# Shaping a minibinder against a Nocardia EF-hand protein

The target, an EF-hand domain-containing protein from Nocardia (possibly one domain of it): MRFDLLDANGDGVLEESDFLMLAERIITGLGEPPTSAKARALMASHRGYWQGLLAHADANGDGVVSRAEYLAAVTDSTSNAAYLRPYADAVAAICDRNDDGMIDRAEYTDYMRVVGFDADHAAAMFAKLDTAGTGRITATEWADVICRYYTNTAEDPIADLLTHA

The starting design, a 78-residue minibinder: NSEEKLPDILMGLEGFLGPFFHIIMRYAQQGKEDRVIRELREMLEDLKDVDRPKARRLKRYLRAAIRIYEERKRRKSQ

Predicted structure:
Amino acid sequence: MRFDLLDANGDGVLEESDFLMLAERIITGLGEPPTSAKARALMASHRGYWQGLLAHADANGDGVVSRAEYLAAVTDSTSNAAYLRPYADAVAAICDRNDDGMIDRAEYTDYMRVVGFDADHAAAMFAKLDTAGTGRITATEWADVICRYYTNTAEDPIADLLTHA
Amino acid sequence: NSEEKLPDILMGLEGFLGPFFHIIMRYAQQGKEDRVIRELREMLEDLKDVDRPKARRLKRYLRAAIRIYEERKRRKSQ
Repeated sequence: MRFDLLDANGDGVLEESDFLMLAERIITGLGEPPTSAKARALMASHRGYWQGLLAHADANGDGVVSRAEYLAAVTDSTSNAAYLRPYADAVAAICDRNDDGMIDRAEYTDYMRVVGFDADHAAAMFAKLDTAGTGRITATEWADVICRYYTNTAEDPIADLLTHA
Repeated sequence: NSEEKLPDILMGLEGFLGPFFHIIMRYAQQGKEDRVIRELREMLEDLKDVDRPKARRLKRYLRAAIRIYEERKRRKSQ
């Protein structure tokens, strides 16, 4: 399966098809029709994220990015806001099944499972996002959280784990 | 107790690595913890000579995740 990026050909490279396969998994895993506006927006958002990454990774123009190049790019203090927000909006929109602007615990958990988090991790994360305890978060709140995570330059939230090691 | 902090560590790793990290999380979901540990260790090796603030923070997250997955693997083998 192409999802085994670093094992596929043994050279540890990423390519556009790897990112598009992630979007296809989300579309299929959530039961979204592949021709819907939401599915098309998700595919476009993953393509846009890849193109932005490629431009920053200083690749030799062959359309692939080595793991080392990827790590160098993501550890650079580069803003990716121009293509990150469309990605975050597309994720939140495809998870909001009835288009009411809200994402409940089950919708969040289904998405997180599809992208590879187990149920305990998904439940723990939703509990942290749902600070009011209502069982729902807005699609806008979730898109903001995604953007915050992917641009995170804030203080290290695991600092206490490192001091106890 | 380290297990209870794993969600924060994994979300932090996703924050650094973006959607690429979801591919690694699929290995964890499939119970392929040796593969997860190997991938995380290879990232540490790629970063061994990179010395800037974000790289140092990412290395801390990688080391924390490796430790937890190694502990989880040990418990399963007992």

The site is mostly helical. Binder helix 1 lies along target F117, H121, M125 and Y149, and helix 2 meets target L14, L22 and Y70. Helix 3 faces target R67 and L71, while helix 4 reaches target T75 and D156.

Every structure and outcome here is computed, and no binding has been measured. Each mutant is compared with the parent sequence, the best design up to that point. Positions always belong to the binder, and named residues belong to the target unless marked otherwise.

## Contacts across the four helices

The first mutant, M to Q at position 11 with L to P at position 17, underperforms severely in silico. The parent's methionine rests against F117, M125 and Y149, and its leucine backbone hydrogen-bonds to Y70. The mutant cannot be placed reliably, so either a polar group on a greasy surface or proline's constrained backbone could be responsible.

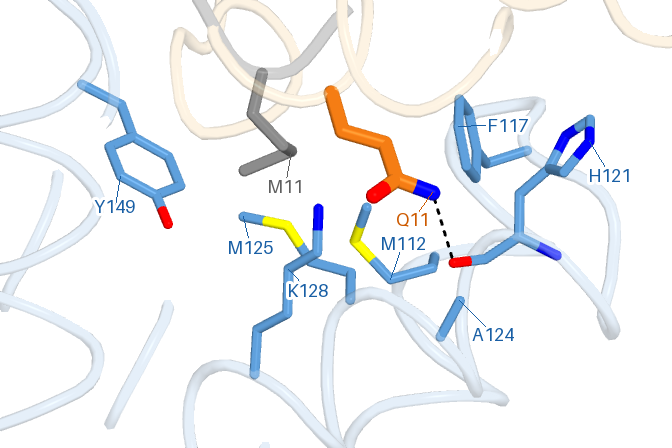
M to Q at position 11 near target F117, M125 and Y149, with the old side chain gray, the new one orange and target residues blue. Here and below, any dashes link polar atoms that lie close in one sampled model; the text goes by what most predictions agree on, which may be fewer bonds.

P to A at position 7 with F to L at position 20 leaves the calculation indifferent. Alanine keeps A124 and M125 but releases H121, while leucine keeps L14 and Y70 but releases L6. New salt bridges to D118 and D156 may compensate.

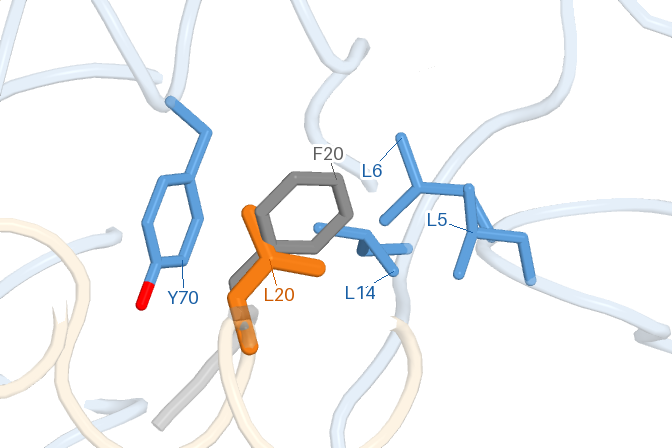
F to L at position 20, with target L5, L6, L14 and Y70.

I to L at position 23, E to A at position 42 and R to L at position 52 also perform about like the parent. Position 23 keeps L22 but loses F3 and L5. The salt bridge to R67 and the hydrogen bonds to A72 and T75 disappear, suggesting that these polar links are dispensable here, although a salt bridge to D156 appears elsewhere.

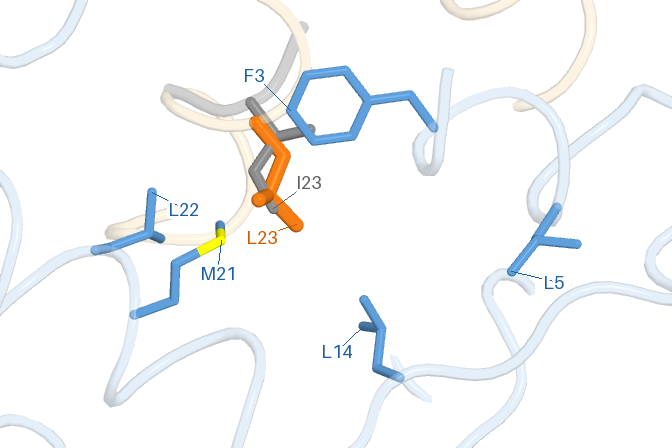
I to L at position 23, with target F3, L5 and L22.

R to E at position 57 with L to Y at position 58 is disfavored by the calculation. Tyrosine meets T75 just as leucine does, and position 57 stays peripheral. Glutamate may sit poorly near acidic D156, and helix 1 also loses contacts with I158 and L161.

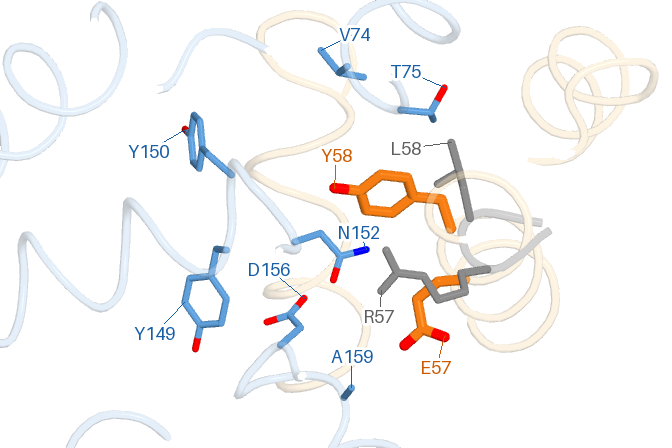
R to E at position 57 and L to Y at position 58, near target T75, N152 and D156.

P to Q at position 7, L to V at position 10 and G to A at position 18 together underperform in silico. Glutamine trades A124 for a hydrogen bond to the H121 backbone, valine moves from H121 to F117, and the alanine backbone bonds to Y49 and Y70. These gains leave the result unexplained: extra hydrogen bonds do not guarantee a better prediction.

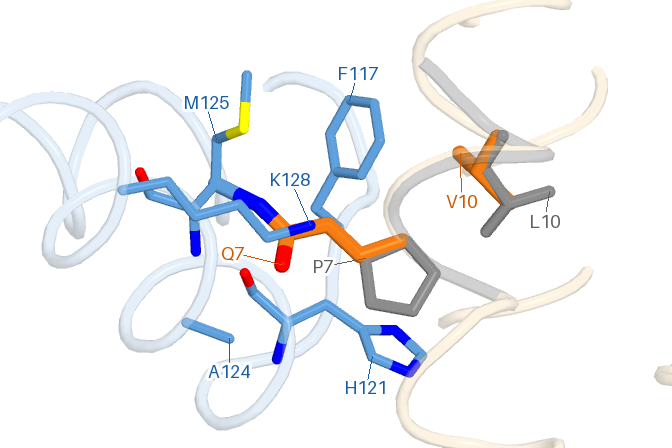
P to Q at position 7 and L to V at position 10, near target F117, H121 and M125.

## Helix 1 and the surface around F117

M to F at position 11 with E to F at position 14 outperforms the parent in silico. The pose shifts, and the ring at position 11 adds M112, W142 and Y150 to methionine's partners, while its backbone bonds to Y150. Position 14 exchanges its hydrogen bond to Y150 for nonpolar contact with V115 and stays against F117. Burying aromatic rings in this hydrophobic pocket and along its rim probably helps, though neither mutation can be credited alone. Both carry forward into the new parent sequence.

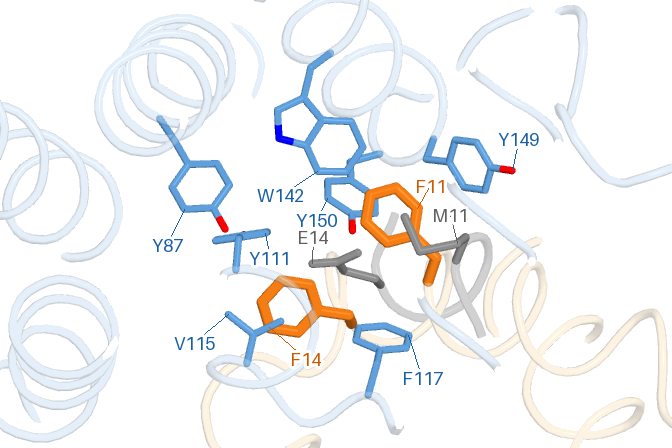
M to F at position 11 and E to F at position 14, among target V115, F117, W142, Y149 and Y150.

The calculation strongly disfavors I to M at position 9, F to E at position 11 and F to R at position 14. The binder shifts, and glutamate leaves the pocket for H121 and like-charged D118. Arginine bonds to the backbone of V115 and G116, while methionine finds no lasting partner. Charged groups appear to be poor substitutes for the buried rings.

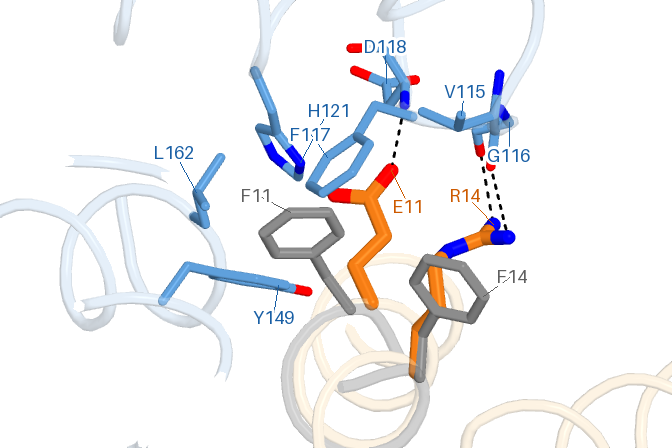
F to E at position 11 and F to R at position 14, with the old binder laid onto the new pose near target V115, F117, D118 and H121.

With P to L at position 7 and E to D at position 42, the mutant underperforms. Leucine loses M125, and the shorter aspartate no longer pairs with R67. Alanine gave up that bridge without evident cost, so position 7 or the loosened contacts of helix 4 with D156 and I158 may matter more.

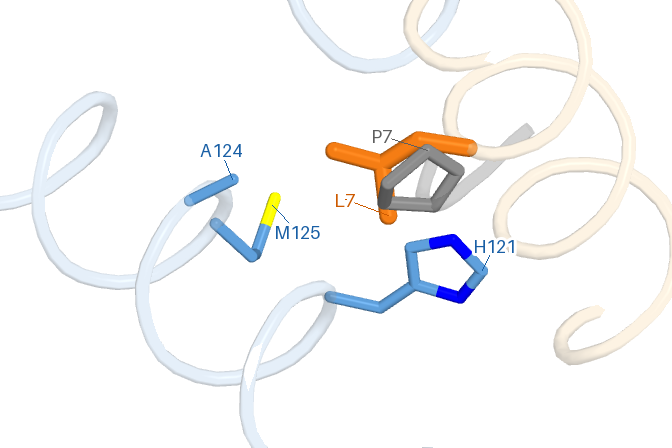
P to L at position 7, with target H121, A124 and M125.

## Helices 2 and 3 around R25 and R67

H to R at position 22 with D to F at position 46 is heavily disfavored. In the parent, histidine touches F3 and hydrogen-bonds to R25, while aspartate pairs with R67 beside A68 and L71. No dependable complex emerges for the mutant. Repulsion from R25 and a bulky ring replacing the salt bridge are both plausible causes.

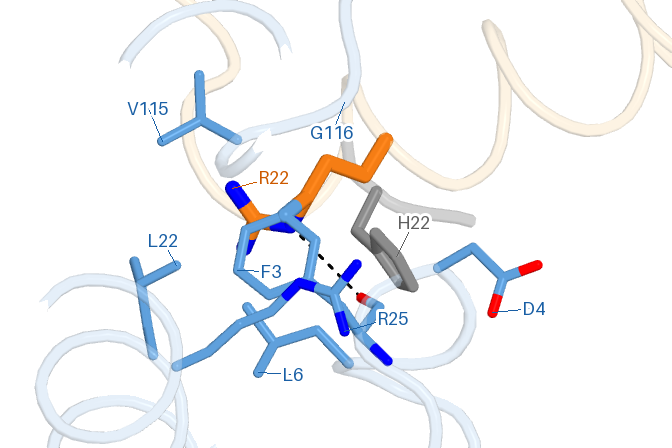
H to R at position 22, near target F3, L22 and R25.

F to L at position 20, L to F at position 47 and R to A at position 57 underperform as a set. Leucine keeps L14 and Y70 but swaps L6 and R67 for F3, and position 47 still meets L71. Alanine loses the bond to the T153 backbone and most contact with D156. Leucine at position 20 was tolerated earlier, so the other mutations or the changed parent may account for the drop.

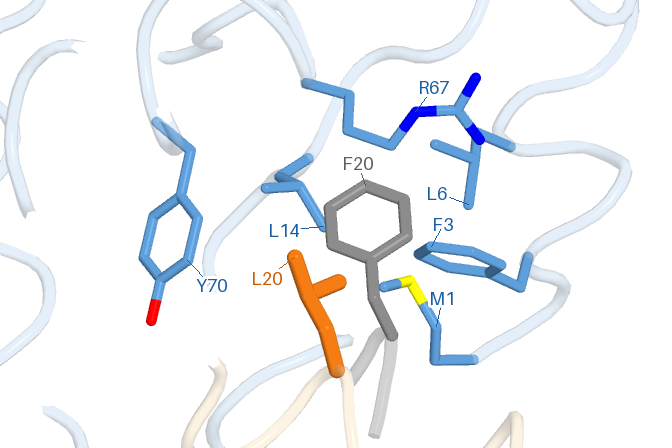
F to L at position 20, with target F3, L6, L14, R67 and Y70.

F to R at position 20 with E to R at position 42 falls far below the parent in silico. The pose moves, position 20 only grazes L14, and the bridge to R67 is gone. One charge likely disrupts the nonpolar patch, while the other may be repelled by R67.

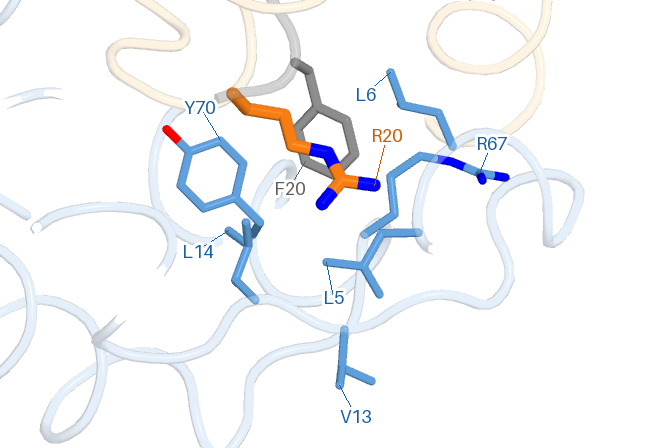
F to R at position 20, near target L6, L14, R67 and Y70.

## The pocket and its flanks

S to Y at position 2 with H to I at position 22 makes no appreciable difference to the calculation. Tyrosine reaches L161 and A165, where serine has no stable partner. Isoleucine replaces the F3 contact and the hydrogen bond to R25 with packing against L22, R25 and V115. Neither mutation is kept.

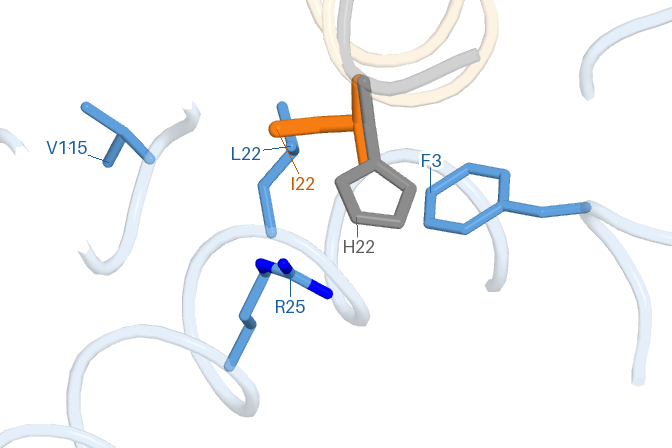
H to I at position 22, with target F3, L22, R25 and V115.

F to Y at position 11 with P to Y at position 53 likewise comes out level. The ring at position 11 retains its pocket partners except Y150, suggesting that a hydroxyl is tolerated. Position 53 goes from brushing N152 to having no steady partner.

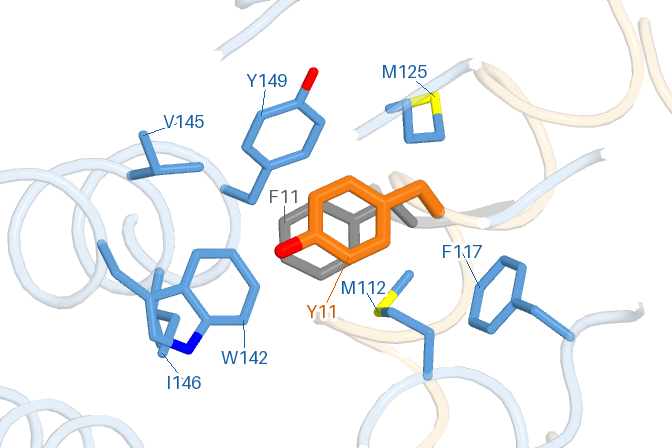
F to Y at position 11, among target M112, F117, M125, W142 and Y149.

E to Y at position 4, L to N at position 17 and A to Q at position 55 underperform badly. The pose becomes too uncertain to interpret. In the parent, positions 4 and 17 make only glancing contacts, whereas alanine sits against T75, where glutamine may not fit. Losing the leucine could also disturb the binder's own fold.

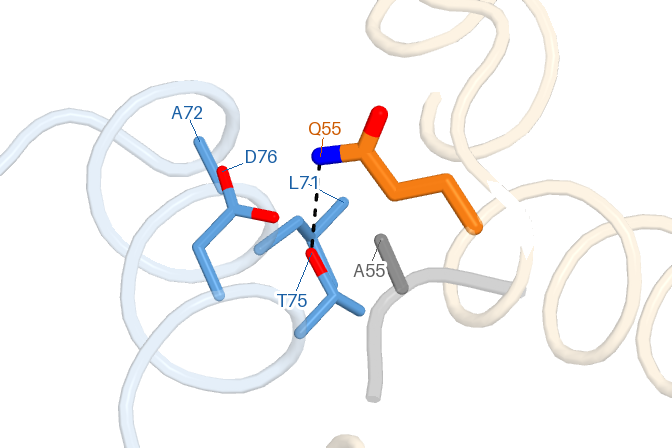
A to Q at position 55, near target L71, A72 and T75.

The calculation sharply disfavors F to W at position 11, F to L at position 21 and M to Q at position 43. Tryptophan reaches L129 and V145 but abandons M112, F117 and Y150. Leucine largely lets go of G116 and F117, while glutamine keeps R67 and L71. Position 14 also loses V115 and F117, so uncovering F117 is a plausible cause.

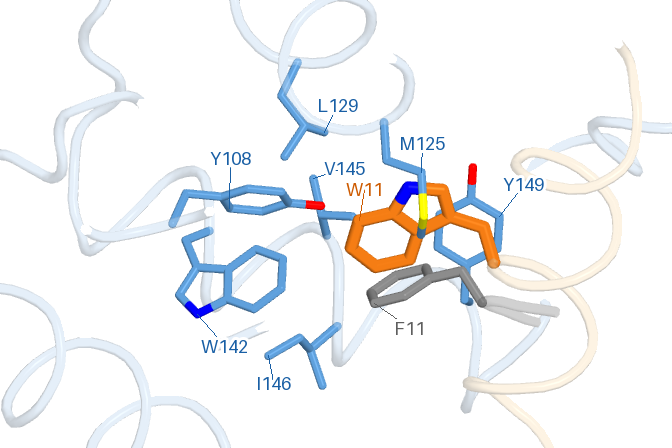
F to W at position 11, among target M125, L129, W142, V145 and Y149.

## The edges of the site

Y to G at position 27, M to Y at position 43 and D to A at position 46 are strongly disfavored together. Position 43 still meets R67 and L71, but alanine forfeits the salt bridge to R67 and contact with A68. Glycine removes only a faint touch on D7, yet may destabilize helix 2.

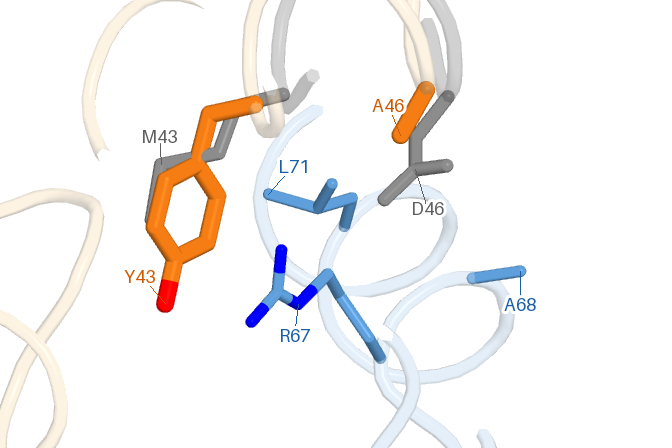
M to Y at position 43 and D to A at position 46, facing target R67, A68 and L71.

P to L at position 7 with F to L at position 16 underperforms in silico. Position 7 exchanges A124 for F117, and position 16 gives up T75 and its backbone bond to Y70 for N152. Every mutant with a larger residue at position 7 has fared worse, hinting at limited room, although each carried other mutations.

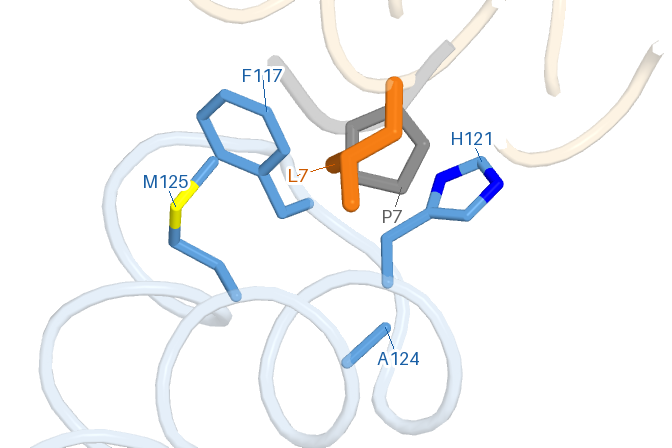
P to L at position 7, with target F117, H121, A124 and M125.

H to I at position 22, R to Q at position 26 and R to T at position 52 are favored by the calculation. Isoleucine again settles against L22, R25 and V115, and position 14 now touches L22 too. Glutamine surrenders salt bridges with D4 and D7 but removes a positive charge near R25. Threonine keeps the hydrogen bond to the T75 backbone while releasing A72 and D76. Because isoleucine brought no gain in its earlier pairing, the benefit may depend on replacing the arginines. All three mutations are kept.

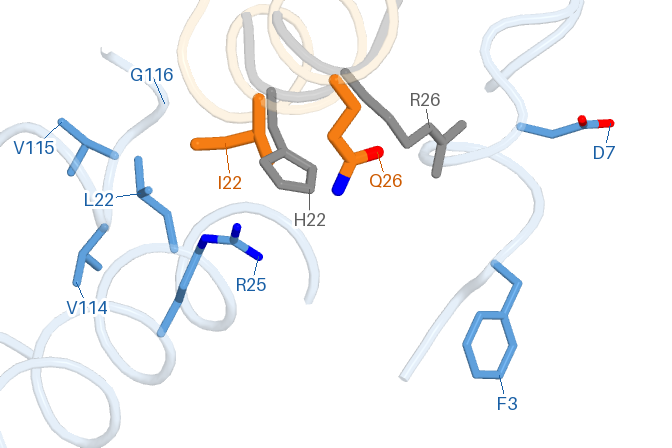
H to I at position 22 and R to Q at position 26, near target D7, L22, R25 and V115.

## The interface as a whole

That mutant is the best overall, with a confidently predicted interface, and it outperforms the start in silico. It carries binder F11, F14, I22, Q26 and T52.

Its sequence: NSEEKLPDILFGLFGFLGPFFIIIMQYAQQGKEDRVIRELREMLEDLKDVDTPKARRLKRYLRAAIRIYEERKRRKSQ

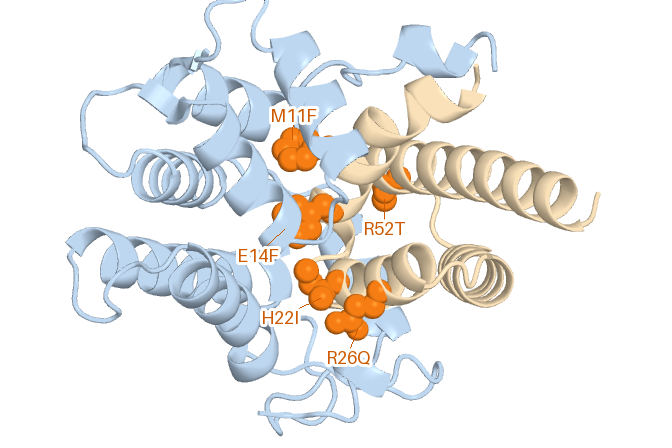
The final complex, with the target pale blue, the binder pale orange and side chains that differ from the start as orange spheres.

The predictions favor a hydrophobic center, though mutations always came in groups and individual roles are inferred. Position 11 suits phenylalanine or tyrosine in the pocket of M112, F117, M125, W142 and Y149. Phenylalanines at positions 14 and 21 cover F117, and isoleucine at position 22 fits beside L22 and V115. Position 20 needs a nonpolar side chain against L14 and Y70.

Around this center, the calculation favors small residues at positions 7 and 55, phenylalanine at 16, leucine at 17 and aspartate at 46 facing R67. Neutral polar residues serve at positions 26 and 52. The changes to avoid, on these predictions, are charges at positions 11, 14 and 20, tryptophan at 11, and arginine facing target R25 or R67.